User: The target is the quinol monooxygenase YgiN from Pseudomonadota: MNTSATERFVSLVGTYEIDPLDAAAFARIATASVDQIAGKPGCLYYSASQDLKQANVFHLTEGWATQEALDAHLSSPDFLTMLEQAFTLRIVRRDIYVSESAGRTLLG
The starting minibinder is: SLEEEIEELKEEMERVLGAFREIKKILPEFGEKNPEIRKALYAMLDKLFEIYQRLMRKLDEAEEEEEEEEQ

Predicted complex (target, then binder):
């Protein structure tokens, strides 16, 4: 059985620092996003996590088969509704990076 | 006045959110038909988001100042 690396894909990594007063609301939105997004066409992985050292910091890690799949997701009605909900929270910092990856190999 | 500033900020925030909602209505359809329009509309949403965050910080500061003056 061949275990070679997967094909090229688009990686998205987001880090959000939320005002402590709004952190619980952000966590609820992020939790709902995982349930909603993981099954979308082209989604390879989607994870939301809370930072262990800063409870008001959240990390999103996403893999999309193509840029078009990511673009379709970002313009979808369900994602835009979640974005609107987050829109009114006090977001102290938002760092979003998108990268093209040559592939990935499972090591463990 | 500080009270007038607070109300003006709230009104502007409502206008920004309204603009966001209008783009939200059309972006899925336009994104499917024209990738360049999709990109432009999404960039506008990102800009509206940043504007809303800036207004919210200003509103919080103004409301804190009002509370201090009432002390």
């Amino acid at each position: 059985m061949n275990t070679s690396a997967t094909e090229r894909f688009v990686s998205l990594v987001g880090t959000y620092e939320i005002d402590p007063l709004d952190a619980a609301a952000f966590a609820r939105i992020a939790t709902a996003s995982v349930d909603q997004i993981a099954g979308k066409p082209g989604c390879l992985y989607y994870s939301a996590s809370q930072d262990l050292k800063q409870a008001n910091v959240f990390h999103l890690t996403e893999g999309w088969a193509t840029q078009e799949a990511l673009d379709a997701h970002l313009s979808s009605p369900d994602f835009l509704t979640m974005l609107e909900q987050a829109f009114t929270l006090r977001i102290v910092r938002r760092d979003i990076y998108v990268s093209e990856s040559a592939g990935r190999t499972l090591l463990g | 006045s500080l009270e007038e500033e607070i109300e003006e900020l709230k009104e502007e925030m409502e206008r920004v959110l309204g603009a966001f909602r209008e783009i939200k209505k059309i972006l899925p359809e336009f994104g499917e038909k024209n990738p360049e329009i999709r990109k432009a509309l999404y960039a506008m949403l990102d800009k509206l988001f940043e504007i809303y965050q800036r207004l919210m910080r200003k509103l919080d500061e103004a409301e804190e100042e009002e509370e201090e003056e009432e002390q």
Where do they meet?

Model: Two binder helices cover a mostly helical stretch of the target and the loop after it. The target offers hydrophobic Leu80, Leu83, Phe87 and Ile91, bordered by charged Asp71, Glu84, Arg90 and Arg94. All structures and binding effects here come from computation, not experiment. Each trial is compared with the baseline, the best design so far.

User: Does K24E+L45A improve binding to the target?

Model: No, predicted binding is worse. In the binder's first helix, Lys24 forms a salt bridge with the target's Glu84. Glutamate hydrogen-bonds to target Thr81 but puts like charges together, a likely cost. Shortening Leu45 in the second helix also removes marginal contact with target Leu80 and Phe87.

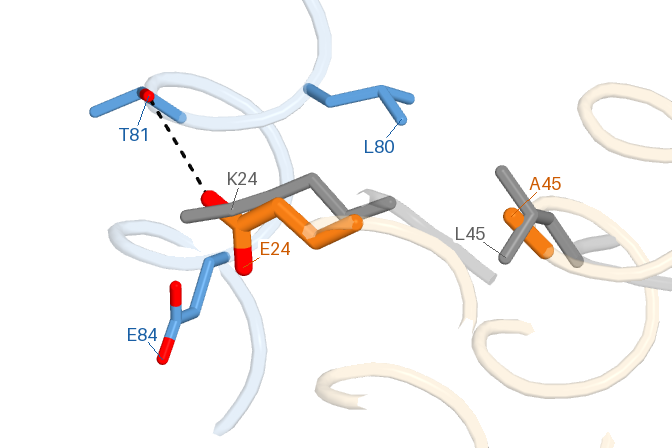
K24E+L45A near Leu80, Thr81 and Glu84, with old side chains gray, new ones orange and target residues blue. Here and below, any dashes link polar atoms that lie close in one sampled model; the text counts only contacts that most of the models share.

User: In which direction does L17T+R21L push binding?

Model: Downward, in the prediction. Both positions lie in the first helix. Threonine only grazes the target's Phe87, against which Leu17 packs, and leucine cannot reproduce Arg21's salt bridge to target Glu84. Either loss could be responsible.

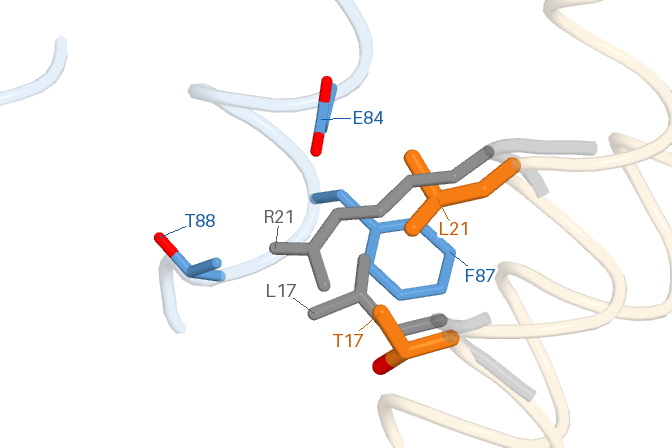
L17T+R21L beside target Glu84, Phe87 and Thr88.

User: Does L27W+Y52S compromise recognition of the target?

Model: Yes, predicted recognition is severely compromised. Leu27 rests on the target's Ser75 and Leu80, whereas the bulkier tryptophan meets Asp71 in a shifted pose. Serine keeps little of Tyr52's packing on target Phe87 and Thr88, and the binder's Leu17 and Phe20 lose contacts too.

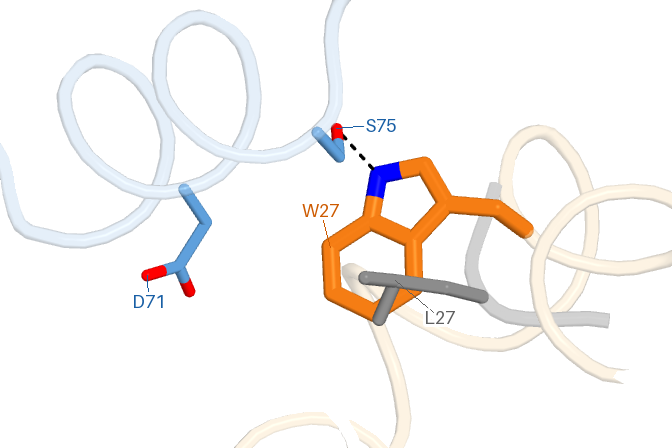
L27W near target Asp71 and Ser75, with the old binder laid onto the new pose.

User: Does D46G+L48F improve binding?

Model: No, it is predicted to be roughly neutral. In the second helix, glycine gives up Asp46's salt bridge to the target's Arg94, while phenylalanine packs on target Phe87, which Leu48 only brushes. The effects may cancel, or both may be small.

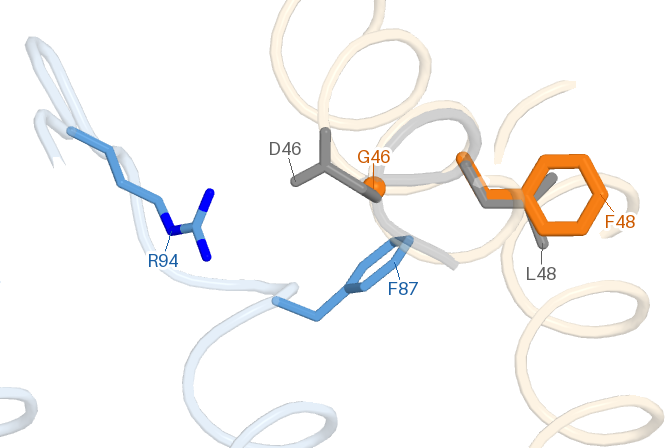
D46G+L48F with target Phe87 and Arg94.

User: Which way does F20E+F49L push binding?

Model: Sharply downward in the prediction, with no reliable bound arrangement. In the baseline, Phe20 covers the target's Leu83, Glu84 and Phe87, and Phe49 covers Phe87, Ile91 and Arg94 from the other helix. Removing both rings and putting a negative charge near Glu84 probably disrupts the heart of the interface.

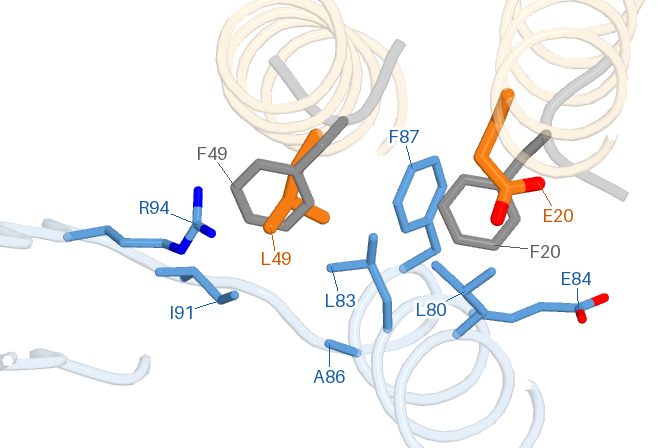
F20E+F49L around target Leu83, Glu84, Phe87, Ile91 and Arg94.

User: Does E3K+M56N compromise recognition?

Model: Yes, modelled recognition suffers. Position 3 has no lasting contact with the target in either form. Met56 lies against the target's Thr88, Leu89 and Arg90, which the shorter, polar asparagine hardly reaches, so that mutation is the likelier cause.

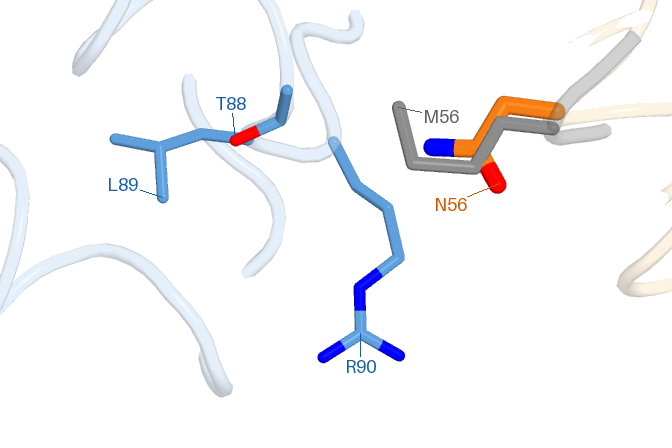
M56N facing target Thr88, Leu89 and Arg90.

User: Does F20M+Y52N improve binding?

Model: No, computed binding is worse. Met20 keeps the target's Glu84 and Phe87 but loses Leu83. Asn52 still touches target Phe87 and hydrogen-bonds to its backbone, but lets go of Thr88. The new bond apparently cannot make up for thinner packing.

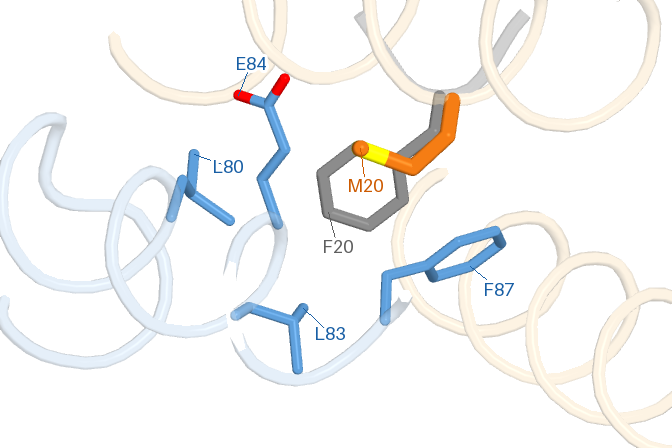
F20M among target Leu80, Leu83, Glu84 and Phe87.

User: In which direction does F20N+P28T push binding?

Model: Far downward, by prediction, and the binder cannot be placed with confidence. Polar asparagine replaces the ring that sits on the target's Leu83 and Phe87, while threonine replaces a proline resting on target Pro77 and Leu80. Both spots probably prefer nonpolar partners.

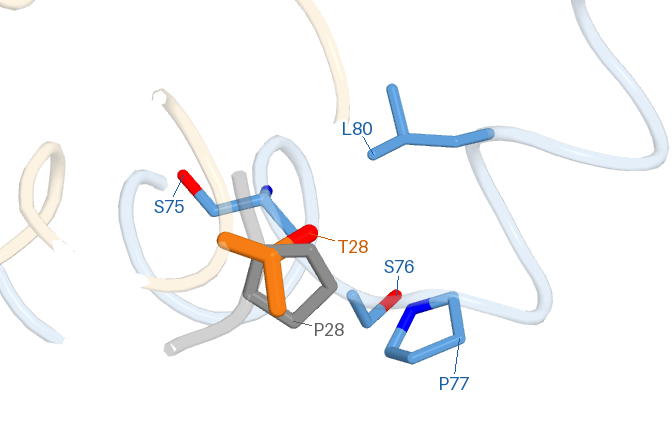
P28T near target Ser75, Ser76, Pro77 and Leu80.

User: Does L48T+F49Y compromise recognition?

Model: No, predicted recognition is essentially unaffected. Tyr49 keeps phenylalanine's contacts with the target's Phe87, Ile91 and Arg94, suggesting room for a hydroxyl. Thr48 loses only a glancing contact with Phe87. The baseline remains the starting design.

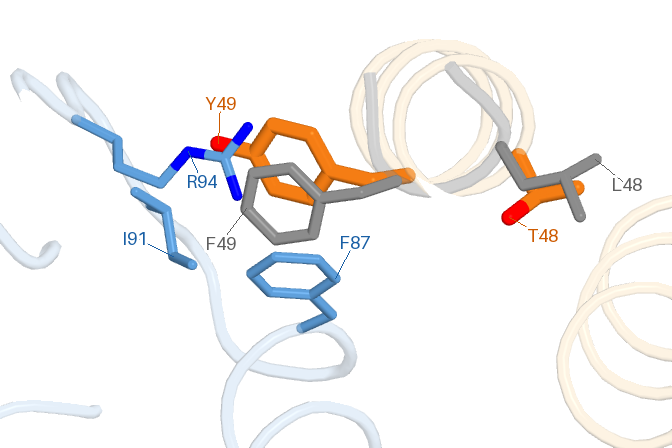
L48T+F49Y beside target Phe87, Ile91 and Arg94.

User: Does F20D+L45Y improve binding?

Model: No, predicted binding is much worse, and no dependable pose emerges. Aspartate brings a short, charged side chain to the target's Leu83 and Phe87, close to acidic Glu84. Tyrosine adds bulk where Leu45 skims target Leu80 and Phe87, but its own effect cannot be separated.

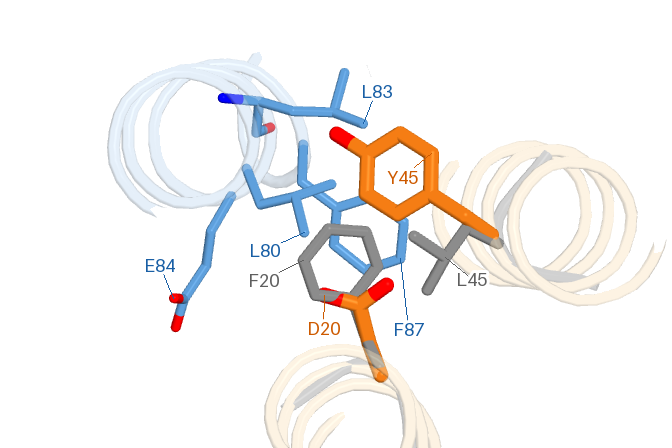
F20D+L45Y laid onto the baseline pose, near target Leu80, Leu83, Glu84 and Phe87.

User: Which way does F20K+Q53F push binding?

Model: Steeply downward in the prediction, again without a trustworthy pose. Lysine could in principle pair with the target's Glu84, but is a poor match for the hydrophobic surface under Phe20. Phenylalanine also cannot make Gln53's side-chain hydrogen bonds to the target backbone at Phe87, Leu89 and Ile91.

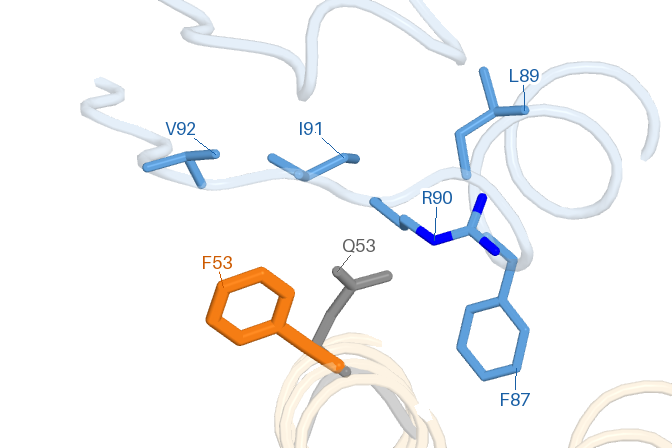
Q53F laid onto the baseline pose, beside target Phe87, Leu89, Arg90 and Ile91.

User: Does Y52M+M56I compromise recognition?

Model: No, predicted recognition improves, and this becomes the baseline. In the second helix, Met52 keeps tyrosine's packing on the target's Phe87, and Ile56 stays on target Thr88 and Arg90 while leaving Leu89. The binder's Gln53 loses its hydrogen bond to Phe87. These contacts do not explain the gain, though both new side chains are hydrophobic, unlike the earlier replacements here.

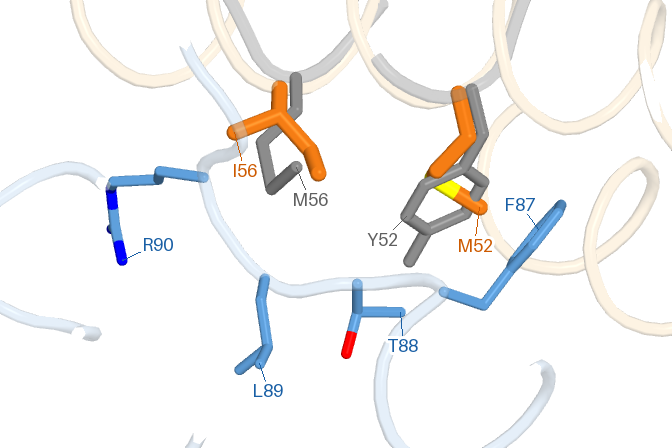
Y52M+M56I along target Phe87, Thr88, Leu89 and Arg90.

User: Does P28I+E67A improve binding?

Model: Yes, computed binding improves, and both mutations join the baseline. Ile28 packs on the target's Pro77 and Leu80 as proline does, while position 67 stays out of contact. The binder's Glu32 now touches target Ala72 and makes a backbone hydrogen bond with Ser75, and its Phe49 reaches target Leu83. Replacing proline may let the first helix settle better, though neither mutation is tested alone.

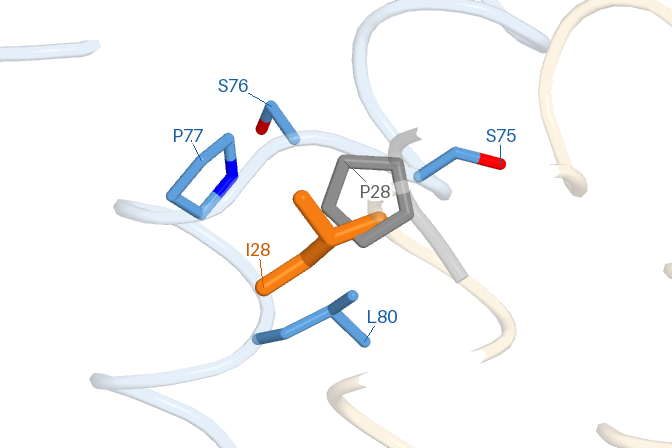
P28I near target Ser75, Ser76, Pro77 and Leu80.

User: In which direction does E32A+N34D push binding?

Model: Nowhere; predicted binding stays put, as does the baseline. Alanine retains only traces of Glu32's contacts with the target's Ala72 and Ser75, and position 34, in the binder's loop, makes no steady contact. Binder Phe49 also slips off target Leu83, so these recently gained contacts seem to matter little.

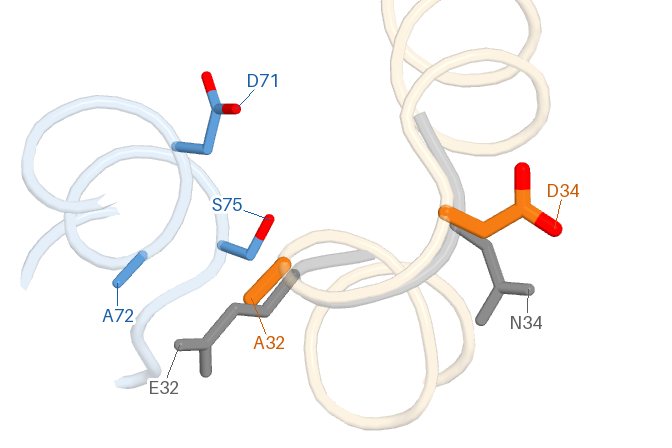
E32A+N34D with target Asp71, Ala72 and Ser75.

User: Does P35S+E65G compromise recognition?

Model: No, modelled recognition is about the same. These positions lie toward opposite ends of the second helix, and neither engages the target before or after. Phe49 again loses the target's Leu83 without evident cost. The baseline stands.

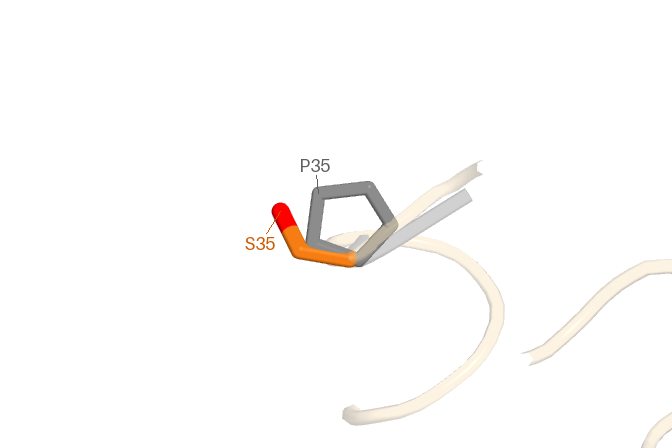
P35S, with no target residue close enough to draw.

User: Does K24A+I28Y improve binding?

Model: No, predicted binding is worse. Ala24 still touches the target's Leu80 but lacks lysine's hydrogen bond to Thr81 and salt bridge to Glu84. Tyr28 keeps target Pro77 but loses Leu80, perhaps because the ring fits less well than isoleucine. Binder Leu17 also moves from target Phe87 to Thr88.

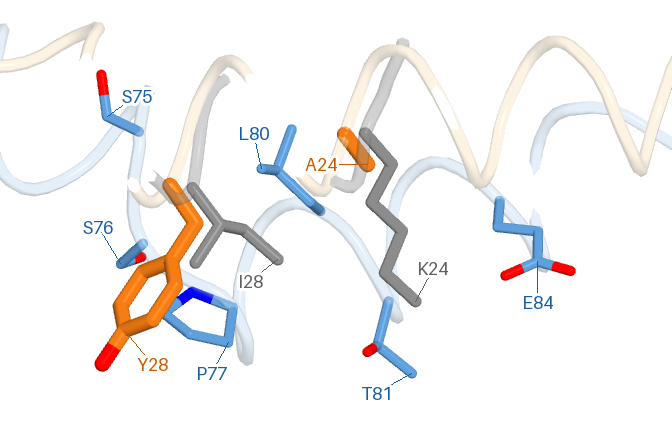
K24A+I28Y near target Pro77, Leu80, Thr81 and Glu84.

User: Which way does E12Q+A19S push binding?

Model: Neither way, in the prediction, so the baseline is kept. Both first-helix positions are free of steady target contact before and after, which probably explains why these mild substitutions are tolerated.

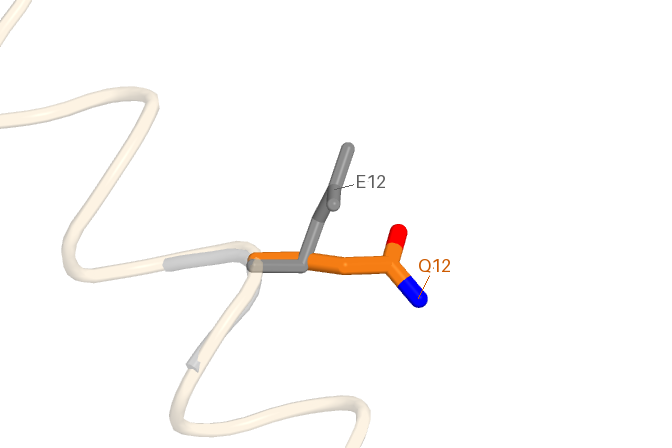
E12Q, with no target residue near enough to show.

User: Does L48I+F49H compromise recognition?

Model: Yes, computed recognition falls drastically. Ile48 packs on the target's Phe87, as Leu48 does in this baseline. His49 keeps target Ile91 and picks up Arg93, but abandons Leu83, Phe87 and Arg94. The binder's Val16 and Leu17 also lose Phe87. Since position 48 accepts other residues, the smaller, more polar ring at 49 is the likelier cause.

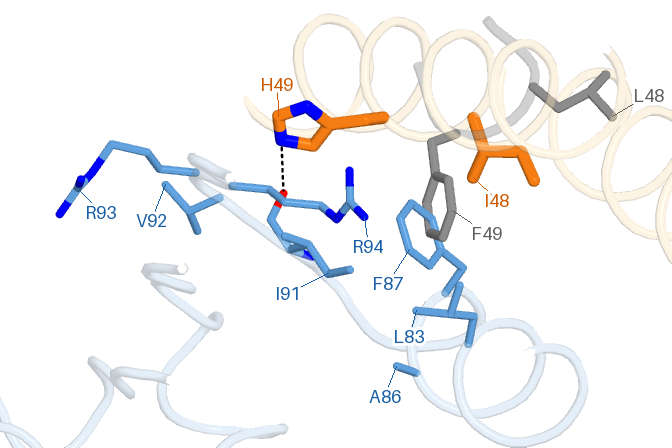
L48I+F49H around target Leu83, Phe87, Ile91, Arg93 and Arg94.

User: Does K24M+F49D improve binding?

Model: No, predicted binding is much worse. Met24 trades lysine's contacts with the target's Leu80, Thr81 and Glu84 for one with Ile96. Asp49 touches target Phe87 and forms a salt bridge with Arg94, but loses Leu83 and Ile91. The new charge pair apparently cannot offset the losses at both positions.

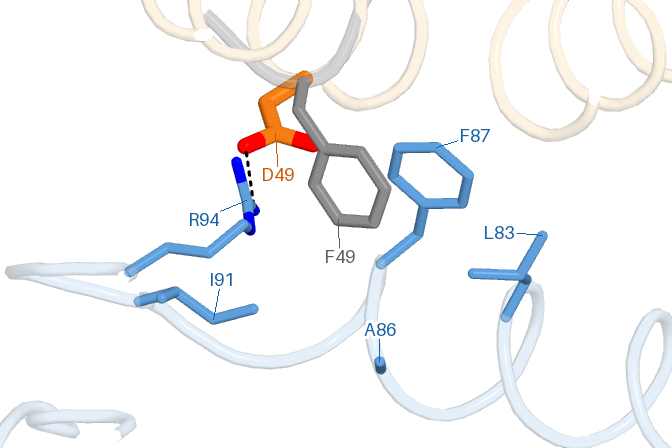
F49D among target Leu83, Phe87, Ile91 and Arg94.

User: Which design comes out best overall?

Model: The one carrying P28I+Y52M+M56I+E67A, which has a confidently modelled interface and is predicted to bind better than the start.
Its sequence is: SLEEEIEELKEEMERVLGAFREIKKILIEFGEKNPEIRKALYAMLDKLFEIMQRLIRKLDEAEEEEAEEEQ

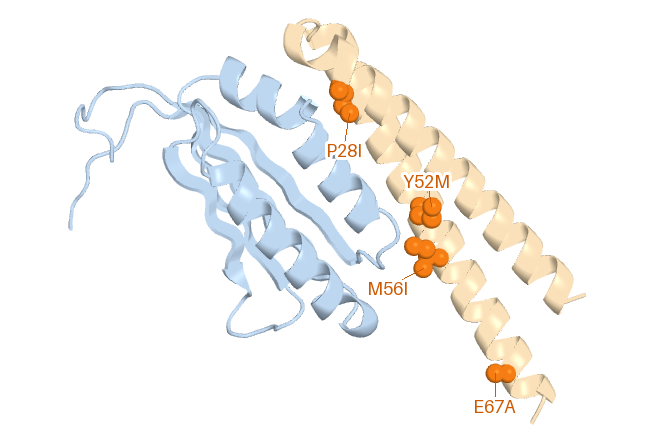
The final complex, with the target pale blue, the binder pale orange and side chains that differ from the start as orange spheres.

User: What does this target want from a binder?

Model: The predictions favor a hydrophobic cradle around the target's Phe87, built on binder Phe20 and Phe49 and lined by Val16, Leu17, Leu48 and Met52. Tyrosine appears acceptable at 49. Toward the edges, they favor nonpolar residues: Leu27 and Ile28 against target Leu80, and Ile56 against target Thr88 and Arg90.

Around that core, they favor positive Arg21 and Lys24 facing the target's Glu84, and Gln53 hydrogen-bonding to the target's loop backbone. Binder Arg38 and Asp60 pair with target Asp71 and Arg90, though neither is tested, and Asp46's bridge to target Arg94 may be expendable.

The predictions argue against charged or small polar residues at binder positions 20 and 49, losing the positive charges at 21 and 24, small polar residues at 52 and 56, and bulky rings at 27 and 28. Because every trial pairs two mutations, these preferences for individual positions remain inferences.